# A nanobody against the acidic and hydrophobic face of an excisionase

Exposed leucine and valine side chains invite a binder to cover them, but nearby carboxylates are costly to bury without a partner. This site on an excisionase from Pseudomonadota has both, so a nanobody must shield one from water while satisfying the other.

Target: MPTAGTPREFISTAQAAKQLGLSLGAVQQMVESGKLVAWKTAGGHRRIRQDSVDALLAQAQPSRTRGPRNAGEETDRFRVMVVEDDELLRHVYREALERWALPLDVRIFEHGLDALMAVGRQPPDLLITDLRMNGVNGFEMIRRLRDNPATLDIAIVVVSSLSAEEIEAEGGLPPDVVAYGKPVPFRELHGYVQALISLVRRQRVMASDIRADN

Starting nanobody: QVQLQESGGGLVQAGGSLTLSCAVSGLTSGELDFGWFRQAPGKEREFVAAILPSGDKIYYTDSVKGRFTISRDNAKNTVFLQMNSLKPEDTAVYYCAATNLSTRGKSKGKGGNNYWGQGTQVTVSS

A model of the two together, with the target as the first chain:
Amino acid sequence: MPTAGTPREFISTAQAAKQLGLSLGAVQQMVESGKLVAWKTAGGHRRIRQDSVDALLAQAQPSRTRGPRNAGEETDRFRVMVVEDDELLRHVYREALERWALPLDVRIFEHGLDALMAVGRQPPDLLITDLRMNGVNGFEMIRRLRDNPATLDIAIVVVSSLSAEEIEAEGGLPPDVVAYGKPVPFRELHGYVQALISLVRRQRVMASDIRADN
Amino acid sequence: QVQLQESGGGLVQAGGSLTLSCAVSGLTSGELDFGWFRQAPGKEREFVAAILPSGDKIYYTDSVKGRFTISRDNAKNTVFLQMNSLKPEDTAVYYCAATNLSTRGKSKGKGGNNYWGQGTQVTVSS
């Protein structure tokens, strides 16, 4: 039990949220899941160990660069990130996307927080996510990605059990976010991903032509 | 509530065959995704096969493609795994898994969780 004289190894939930770039609710869920180490004072306030926050941040930063993807590698593969907390569905996603035989680099995450940290290290071209996940509010995750210039260009697909009415009750989704219902419509998703790959390639050709004309 | 019961495991010679069954009880109605996983001693559980409600949604891990066949009988709420050309490396406890798609208002329903059976041992001798 820490005392008032303990060094600054503990911080408040609000301070942890600021350092991690997360909501207070997300930090609370990380404490409940054990990803952050916390302690309660006699007054019931939660104190989070600074070293657990630092450890989480260190895991998220293998590279200091947050810029666009490397051109050489990025031209050959389309980066897809999937966030799905159901173990059976994660394996189904892996197998389905492999079956498409497209030039994909697929990363699949169980937890939304792990996915968000991976976005910060290396943004995907496409994020496929549920709206309601343990520990992370998918609506808040999408809003955060759209508010950040470094992640603004990520294509986002939602696959969720929520009805259109339930989504509107939560404030809706940005107009550039594609939403599908469950069960996962892999045929429609296949066509959408193939179209995105074609669009990226066309945009590169147009950008090259613009530079040549200047 | 929903319970999964595996059967059909046992000891078999390499090159032999077994059929695993998974009976589902306690579900009133709804569509389930089904899968088989396996866990060898000292190893992490690994995915084997999945079958979704529509018949063109069958998936296998690479090491079992062409040897294993997953199928379902919706009238009997039963899922099968036919295992042919068995190898010693197929030795494991095999688990049936299911996800209920009809649960509303939550990611994956009751806490976003699968249902799991207790497992059935498959041992393939050389």

Numbering runs sequentially along each chain, without an antibody scheme. All structures and binding outcomes here are computational predictions, and none has been measured.

The target presents a helix bearing Glu87, Leu88, Leu89, His91, Val92, Glu95 and Arg99, beside an acidic cluster of Glu84, Asp85, Asp86 and Asp130. The nanobody lays its framework and CDR2 along the helix, with CDR3 near Asp86 and Pro183. Each variant is compared with the template, the best design so far.

## CDR3 and CDR2 around the helix

T99F with S107A, both in CDR3, is predicted to be severely damaging. In the template, Thr99 hydrogen-bonds to the target's Asp86 and Ser107 rests against its Arg132. The variant has no reliable docking geometry. Phenylalanine cannot replace that hydrogen bond, a plausible cause, though the two mutations are not separated.

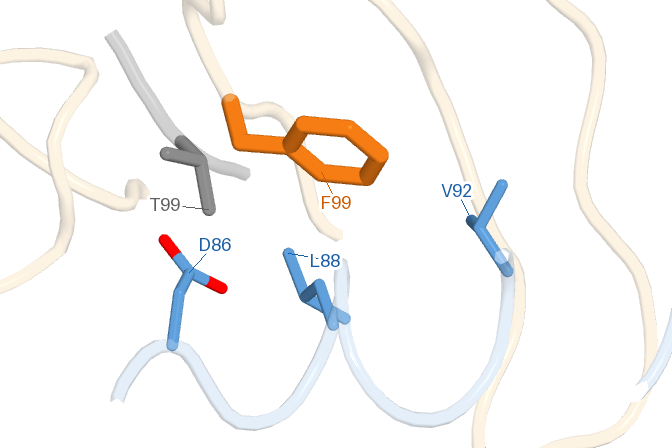
T99F near the target's Asp86, Leu88 and Val92, with the old side chain gray, the new one orange and target residues blue. Here and below, any dashes link polar atoms that lie close in one sampled model; the discussion ignores those that don't recur across predictions.

A50V, in CDR2, makes predicted binding far weaker. Ala50 just grazes the target's Leu88 and Val92, and with valine the complex cannot be modelled confidently. The surroundings are hydrophobic, but there is probably no room for a branched side chain.

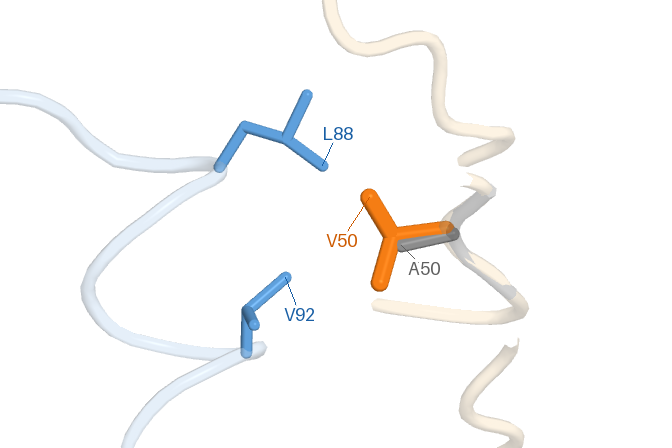
A50V laid onto the template's pose, near the target's Leu88 and Val92.

K57S, also in CDR2, is predicted to be advantageous and becomes the template. Neither lysine nor serine touches the target consistently, and the binder's Phe47 loses its contact with the target's Glu95, so the contacts do not explain the gain.

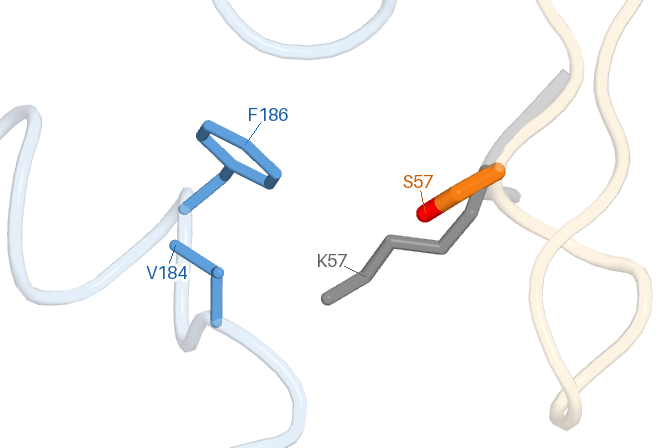
K57S with the target's Val184 and Phe186.

## The CDR3 loop and its anchoring framework

L101P is predicted to be tolerated, without gain, and is set aside. Proline keeps this CDR3 position's backbone hydrogen bond to the target's Ser161 but gives up leucine's packing against Pro183, while the binder's Phe47 regains the target's Glu95. The leucine side chain seems dispensable here.

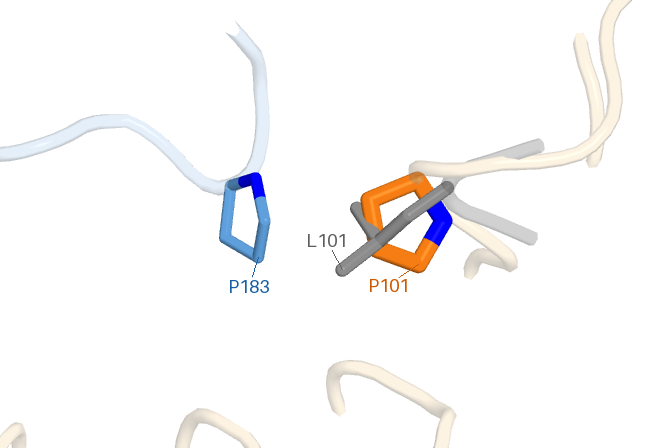
L101P beside the target's Pro183.

G109R, further along CDR3, leaves predicted binding about the same and is not kept. Like glycine, arginine only brushes the target's Asn134, although the binder's Asn114 gains a hydrogen bond to the target's Asp86. The added charge finds no acidic partner.

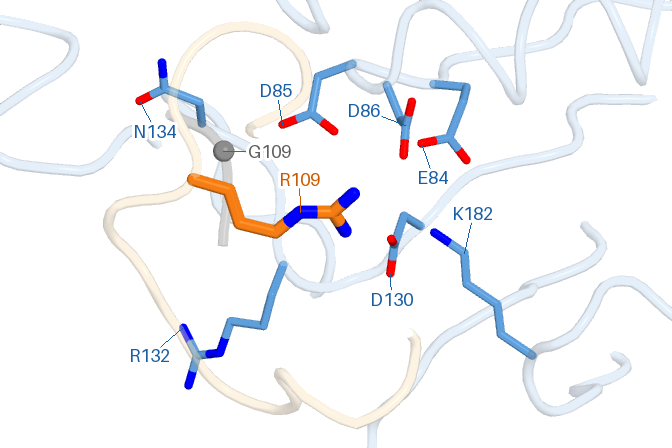
G109R with the target's Asn134, Arg132, Lys182 and acidic cluster.

T103A with K108G is predicted to be neutral, so the template stands. Neither CDR3 residue holds a steady contact beforehand. Afterwards Gly108 skims the target's Arg132 and Met133, and the binder's Phe47 again meets the target's Glu95. These side chains appear to contribute little in this template.

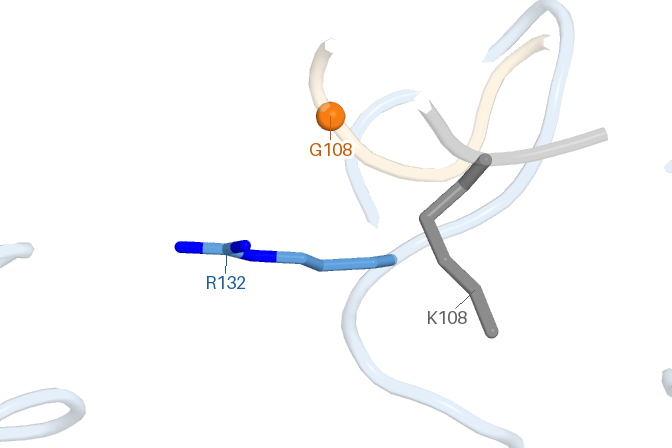
K108G near the target's Arg132, with the old binder laid onto the new pose.

## CDR1 and the leucine patch

G35L in CDR1 with N114I in CDR3 is predicted to bind far worse. Gly35 lies just within reach of the target's Leu88, and Asn114 of its Asp86, but the variant yields no dependable pose. Leucine may overfill the space glycine leaves, though isoleucine could also be responsible.

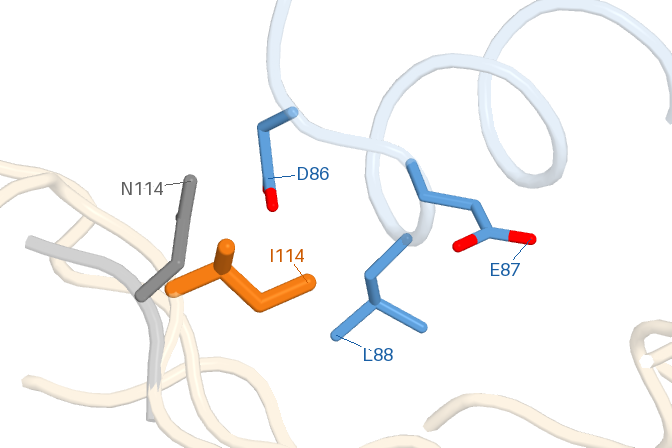
N114I laid onto the template's pose, near the target's Asp86, Glu87 and Leu88.

G35W with L52H in CDR2 is likewise predicted to be very damaging, with no trustworthy pose. It puts a large ring where glycine faces the target's Leu88, and a polar one where leucine covers its Val92. Both variants that enlarge binder position 35 fare badly, suggesting crowding, but neither isolates it.

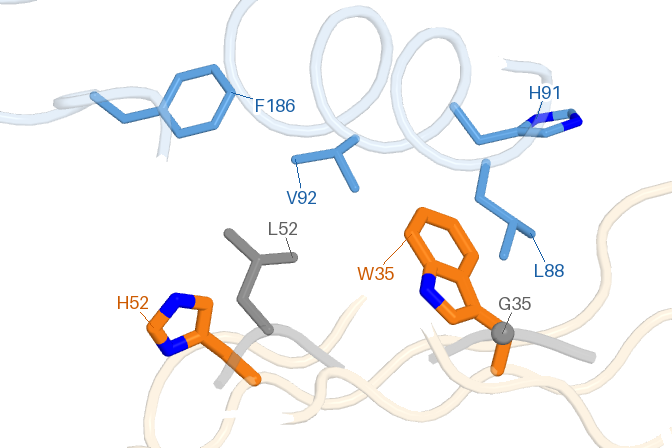
G35W and L52H with the target's Leu88, His91, Val92 and Phe186.

D33T in CDR1 with N113S in CDR3 makes predicted binding much stronger, and both enter the template. Asp33 scarcely reaches the target's Leu88 and Leu89, whereas Thr33 nestles against both. Ser113 makes a light new contact with the target's Asp86. The binder's Thr99 and Leu101 also close onto Leu89, though its Phe47 leaves Leu88. Trading a carboxylate for a small, neutral, methyl-bearing side chain plausibly helps bury the leucines, but the credit belongs to the pair.

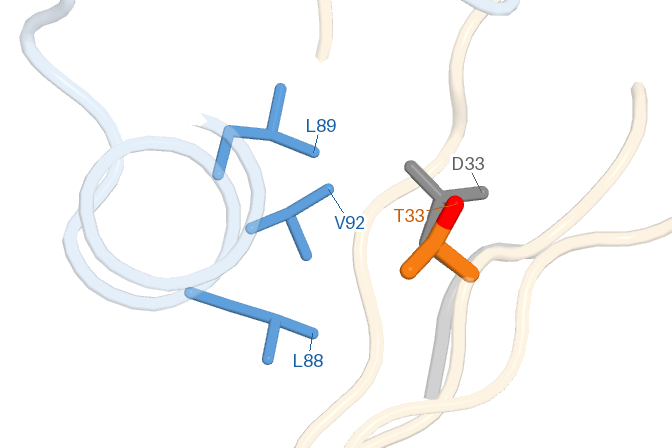
D33T against the target's Leu88, Leu89 and Val92.

## The CDR2 turn and the helix's acidic end

S54G makes no appreciable difference to predicted binding and is dropped. Neither residue at this CDR2 position engages the target, and renewed contact between the binder's Phe47 and the target's Leu88 brings no evident benefit.

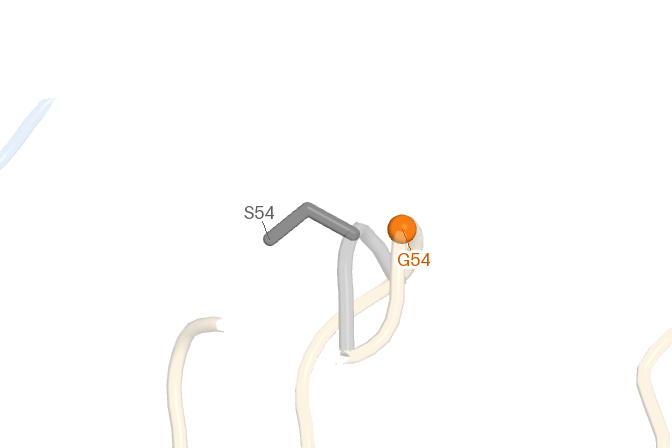
S54G, with no target residue close enough to draw.

P53A in CDR2 with N114L is predicted to be tolerated but no better, and is not adopted. Alanine loses proline's faint contact with the target's Pro183. Leu114 lies against the target's Asp86, as asparagine does, and extends to Glu87. A small loss and gain may cancel, or both may be negligible.

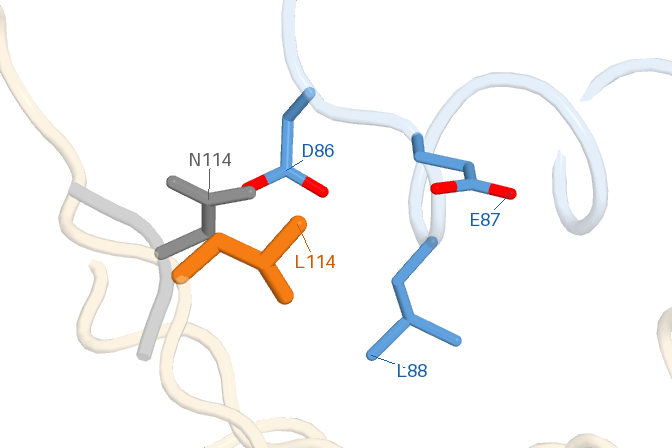
N114L with the target's Asp86, Glu87 and Leu88.

T33R with A97I, at the base of CDR3, is predicted to bind much worse. Arg33 forms a salt bridge with the target's Asp86 and keeps Leu89, but leaves Leu88 and approaches the positive Lys182. Ile97 presses on Leu88, which alanine only grazes. The pose shifts: binder residues Phe37 and Leu52 lose the target's Leu88 and Phe186, respectively, the binder's Thr99 trades Leu89 for Leu88, and its Lys65 nears the target's like-charged Arg99. The added bulk seems to cost more than the salt bridge returns.

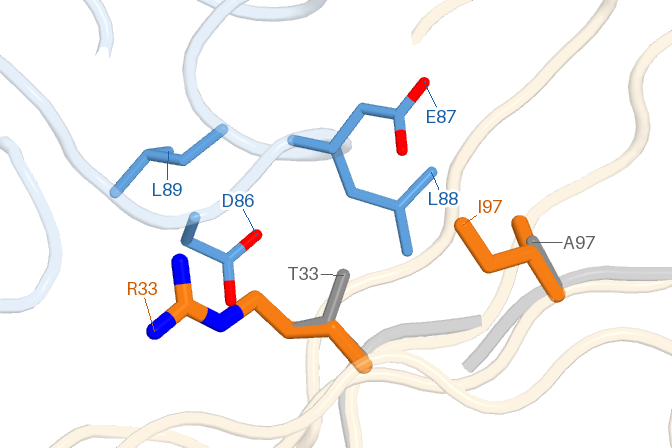
T33R and A97I near the target's Asp86, Glu87, Leu88 and Leu89, with the old binder laid onto the new pose.

T103A with N114L is predicted to bind better and becomes the template. Ala103 gives up threonine's slight contact with the target's Ser161 and Leu162, while Leu114 again spans its Asp86 and Glu87, presumably along their carbon atoms. Each mutation has appeared in a neutral pairing, so the gain may depend on context and cannot be assigned to either.

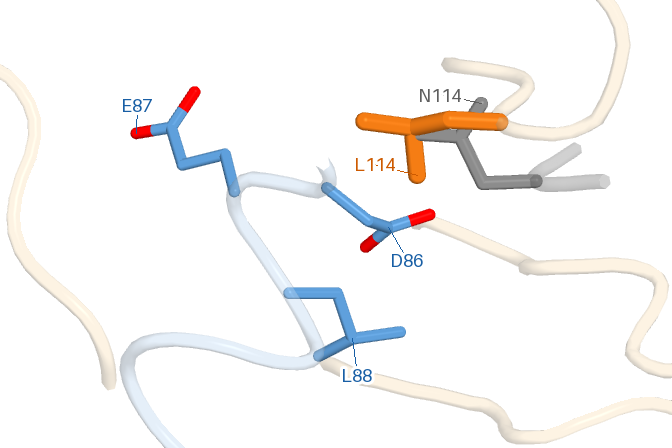
N114L beside the target's Asp86, Glu87 and Leu88.

S54G, on this template, is again predicted to be neutral and is left out. The position still has no steady target contact, so its hydroxyl appears unnecessary.

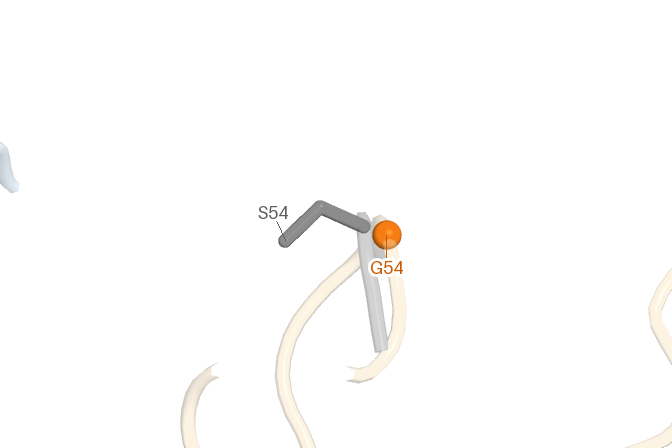
S54G, with no target residue within drawing distance.

## Along the helix from Leu88 to Arg99

T33D with S113N, restoring both starting residues, makes predicted binding far weaker. Asp33 retains only glancing contact with the target's leucines, Asn113 loses serine's touch on its Asp86, and the binder's Thr99 and Leu101 both release Leu89. This mirrors the earlier gain and supports the importance of covering Leu89, still without separating the pair.

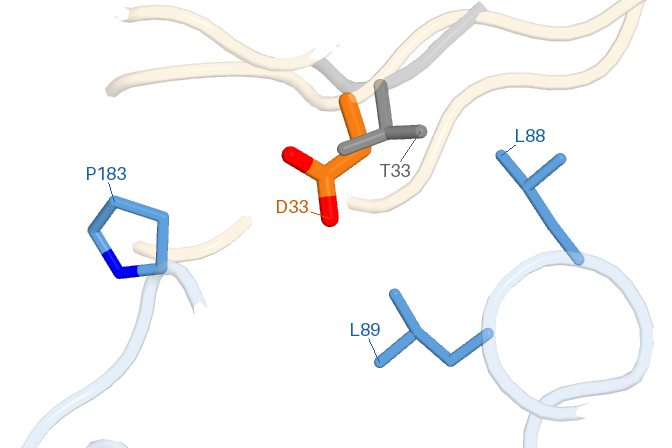
T33D with the target's Leu88, Leu89 and Pro183.

L52R with G105S in CDR3 is predicted to be highly damaging. The nanobody docks differently: Arg52 abandons leucine's place on the target's Val92 for Leu89 and a salt bridge with Asp86, near the repulsive Lys182. Binder position 105 moves from the fringe of the target's Arg132 to that of Glu110 and His111. As with histidine, a polar residue at 52 may suit the hydrophobic surface poorly, though both come with a second mutation.

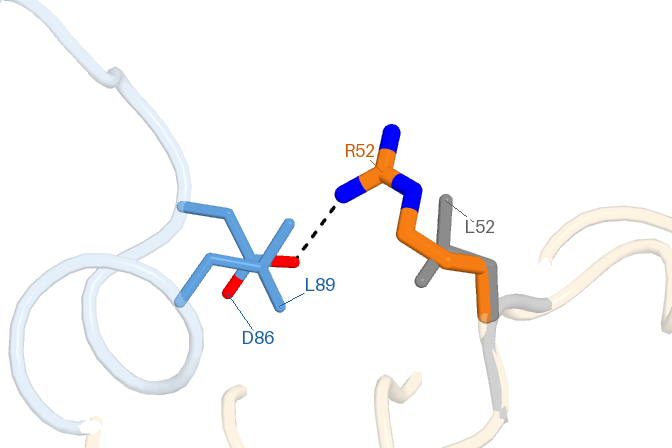
L52R near the target's Asp86 and Leu89, with the old binder laid onto the new pose.

I58T, in CDR2, leaves predicted binding essentially unchanged and is not kept. The hydrogen bond to the target's Arg99 uses the binder's backbone, so threonine preserves it. The binder's Leu52 slips off the target's Val92 at no apparent cost.

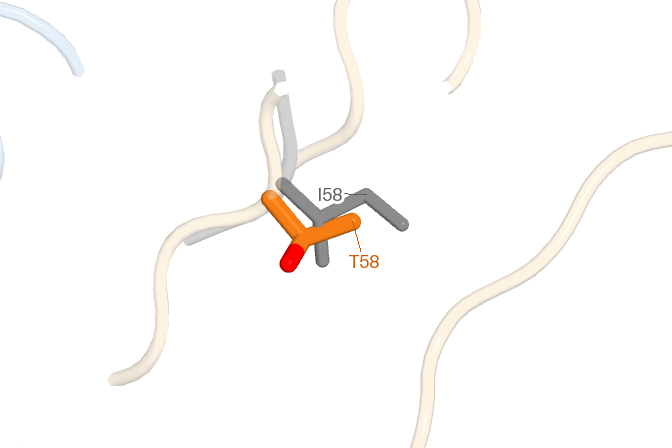
I58T, with no target residue near enough to draw.

I58T with L101P is also predicted to be tolerated without improvement, and the template stays. Thr58 keeps the bond to the target's Arg99, while Pro101 exchanges leucine's contacts with Leu89, Pro183 and Ser161 for one with Lys182. The binder's Thr33 loses Leu89 and its Leu52 loses Val92, but its Phe47 and Leu114 gain Leu88, which may compensate.

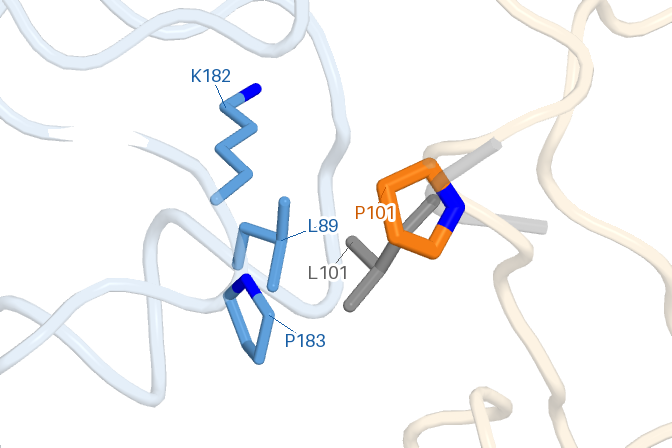
L101P with the target's Leu89, Lys182 and Pro183.

## What the site asks of a binder

The best design carries D33T, K57S, T103A, N113S and N114L. It has a confidently modelled interface and is predicted to bind far better than the starting nanobody.

Final nanobody: QVQLQESGGGLVQAGGSLTLSCAVSGLTSGELTFGWFRQAPGKEREFVAAILPSGDSIYYTDSVKGRFTISRDNAKNTVFLQMNSLKPEDTAVYYCAATNLSARGKSKGKGGSLYWGQGTQVTVSS

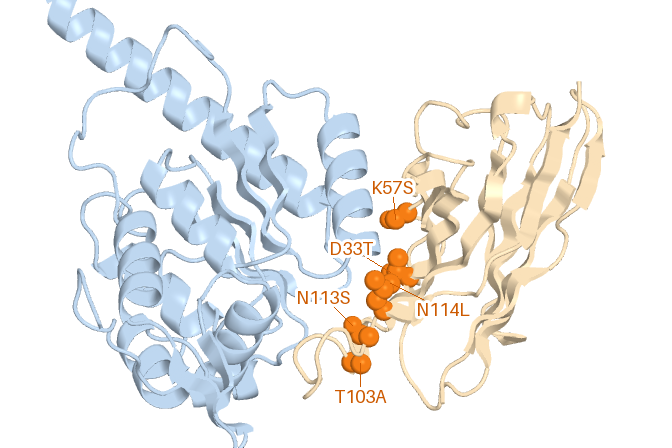
The final complex, target pale blue and binder pale orange, with side chains that differ from the start as orange spheres.

The predictions favor close, uncharged cover for the target's Leu88, Leu89 and Val92, supplied by the binder's Thr33, Leu52, Thr99 and Leu101. Threonine at 33 with serine at 113 gives the largest predicted gain. The binder's aromatic Phe37, Phe47, Tyr59 and Trp116 line the helix, though none is varied.

For the target's acids, the models favor a hydrogen bond from Thr99 to Asp86, with Leu114 alongside, and salt bridges from Arg45 to Glu87 and from Arg104 to the acidic cluster. Neither arginine is tested by mutation, nor is the possible repulsion between the binder's Asp62 and the target's Glu95. Binder positions 54, 58, 101 and 109 tolerate the substitutions tried, and serine is preferred to lysine at 57.

The predictions argue against branching at binder position 50 and, less firmly because the mutations are paired, against bulk at 35, 97 or 99, charge at 33 and polar residues at 52. They favor keeping the fit over the hydrophobic patch rather than gaining a salt bridge that displaces it.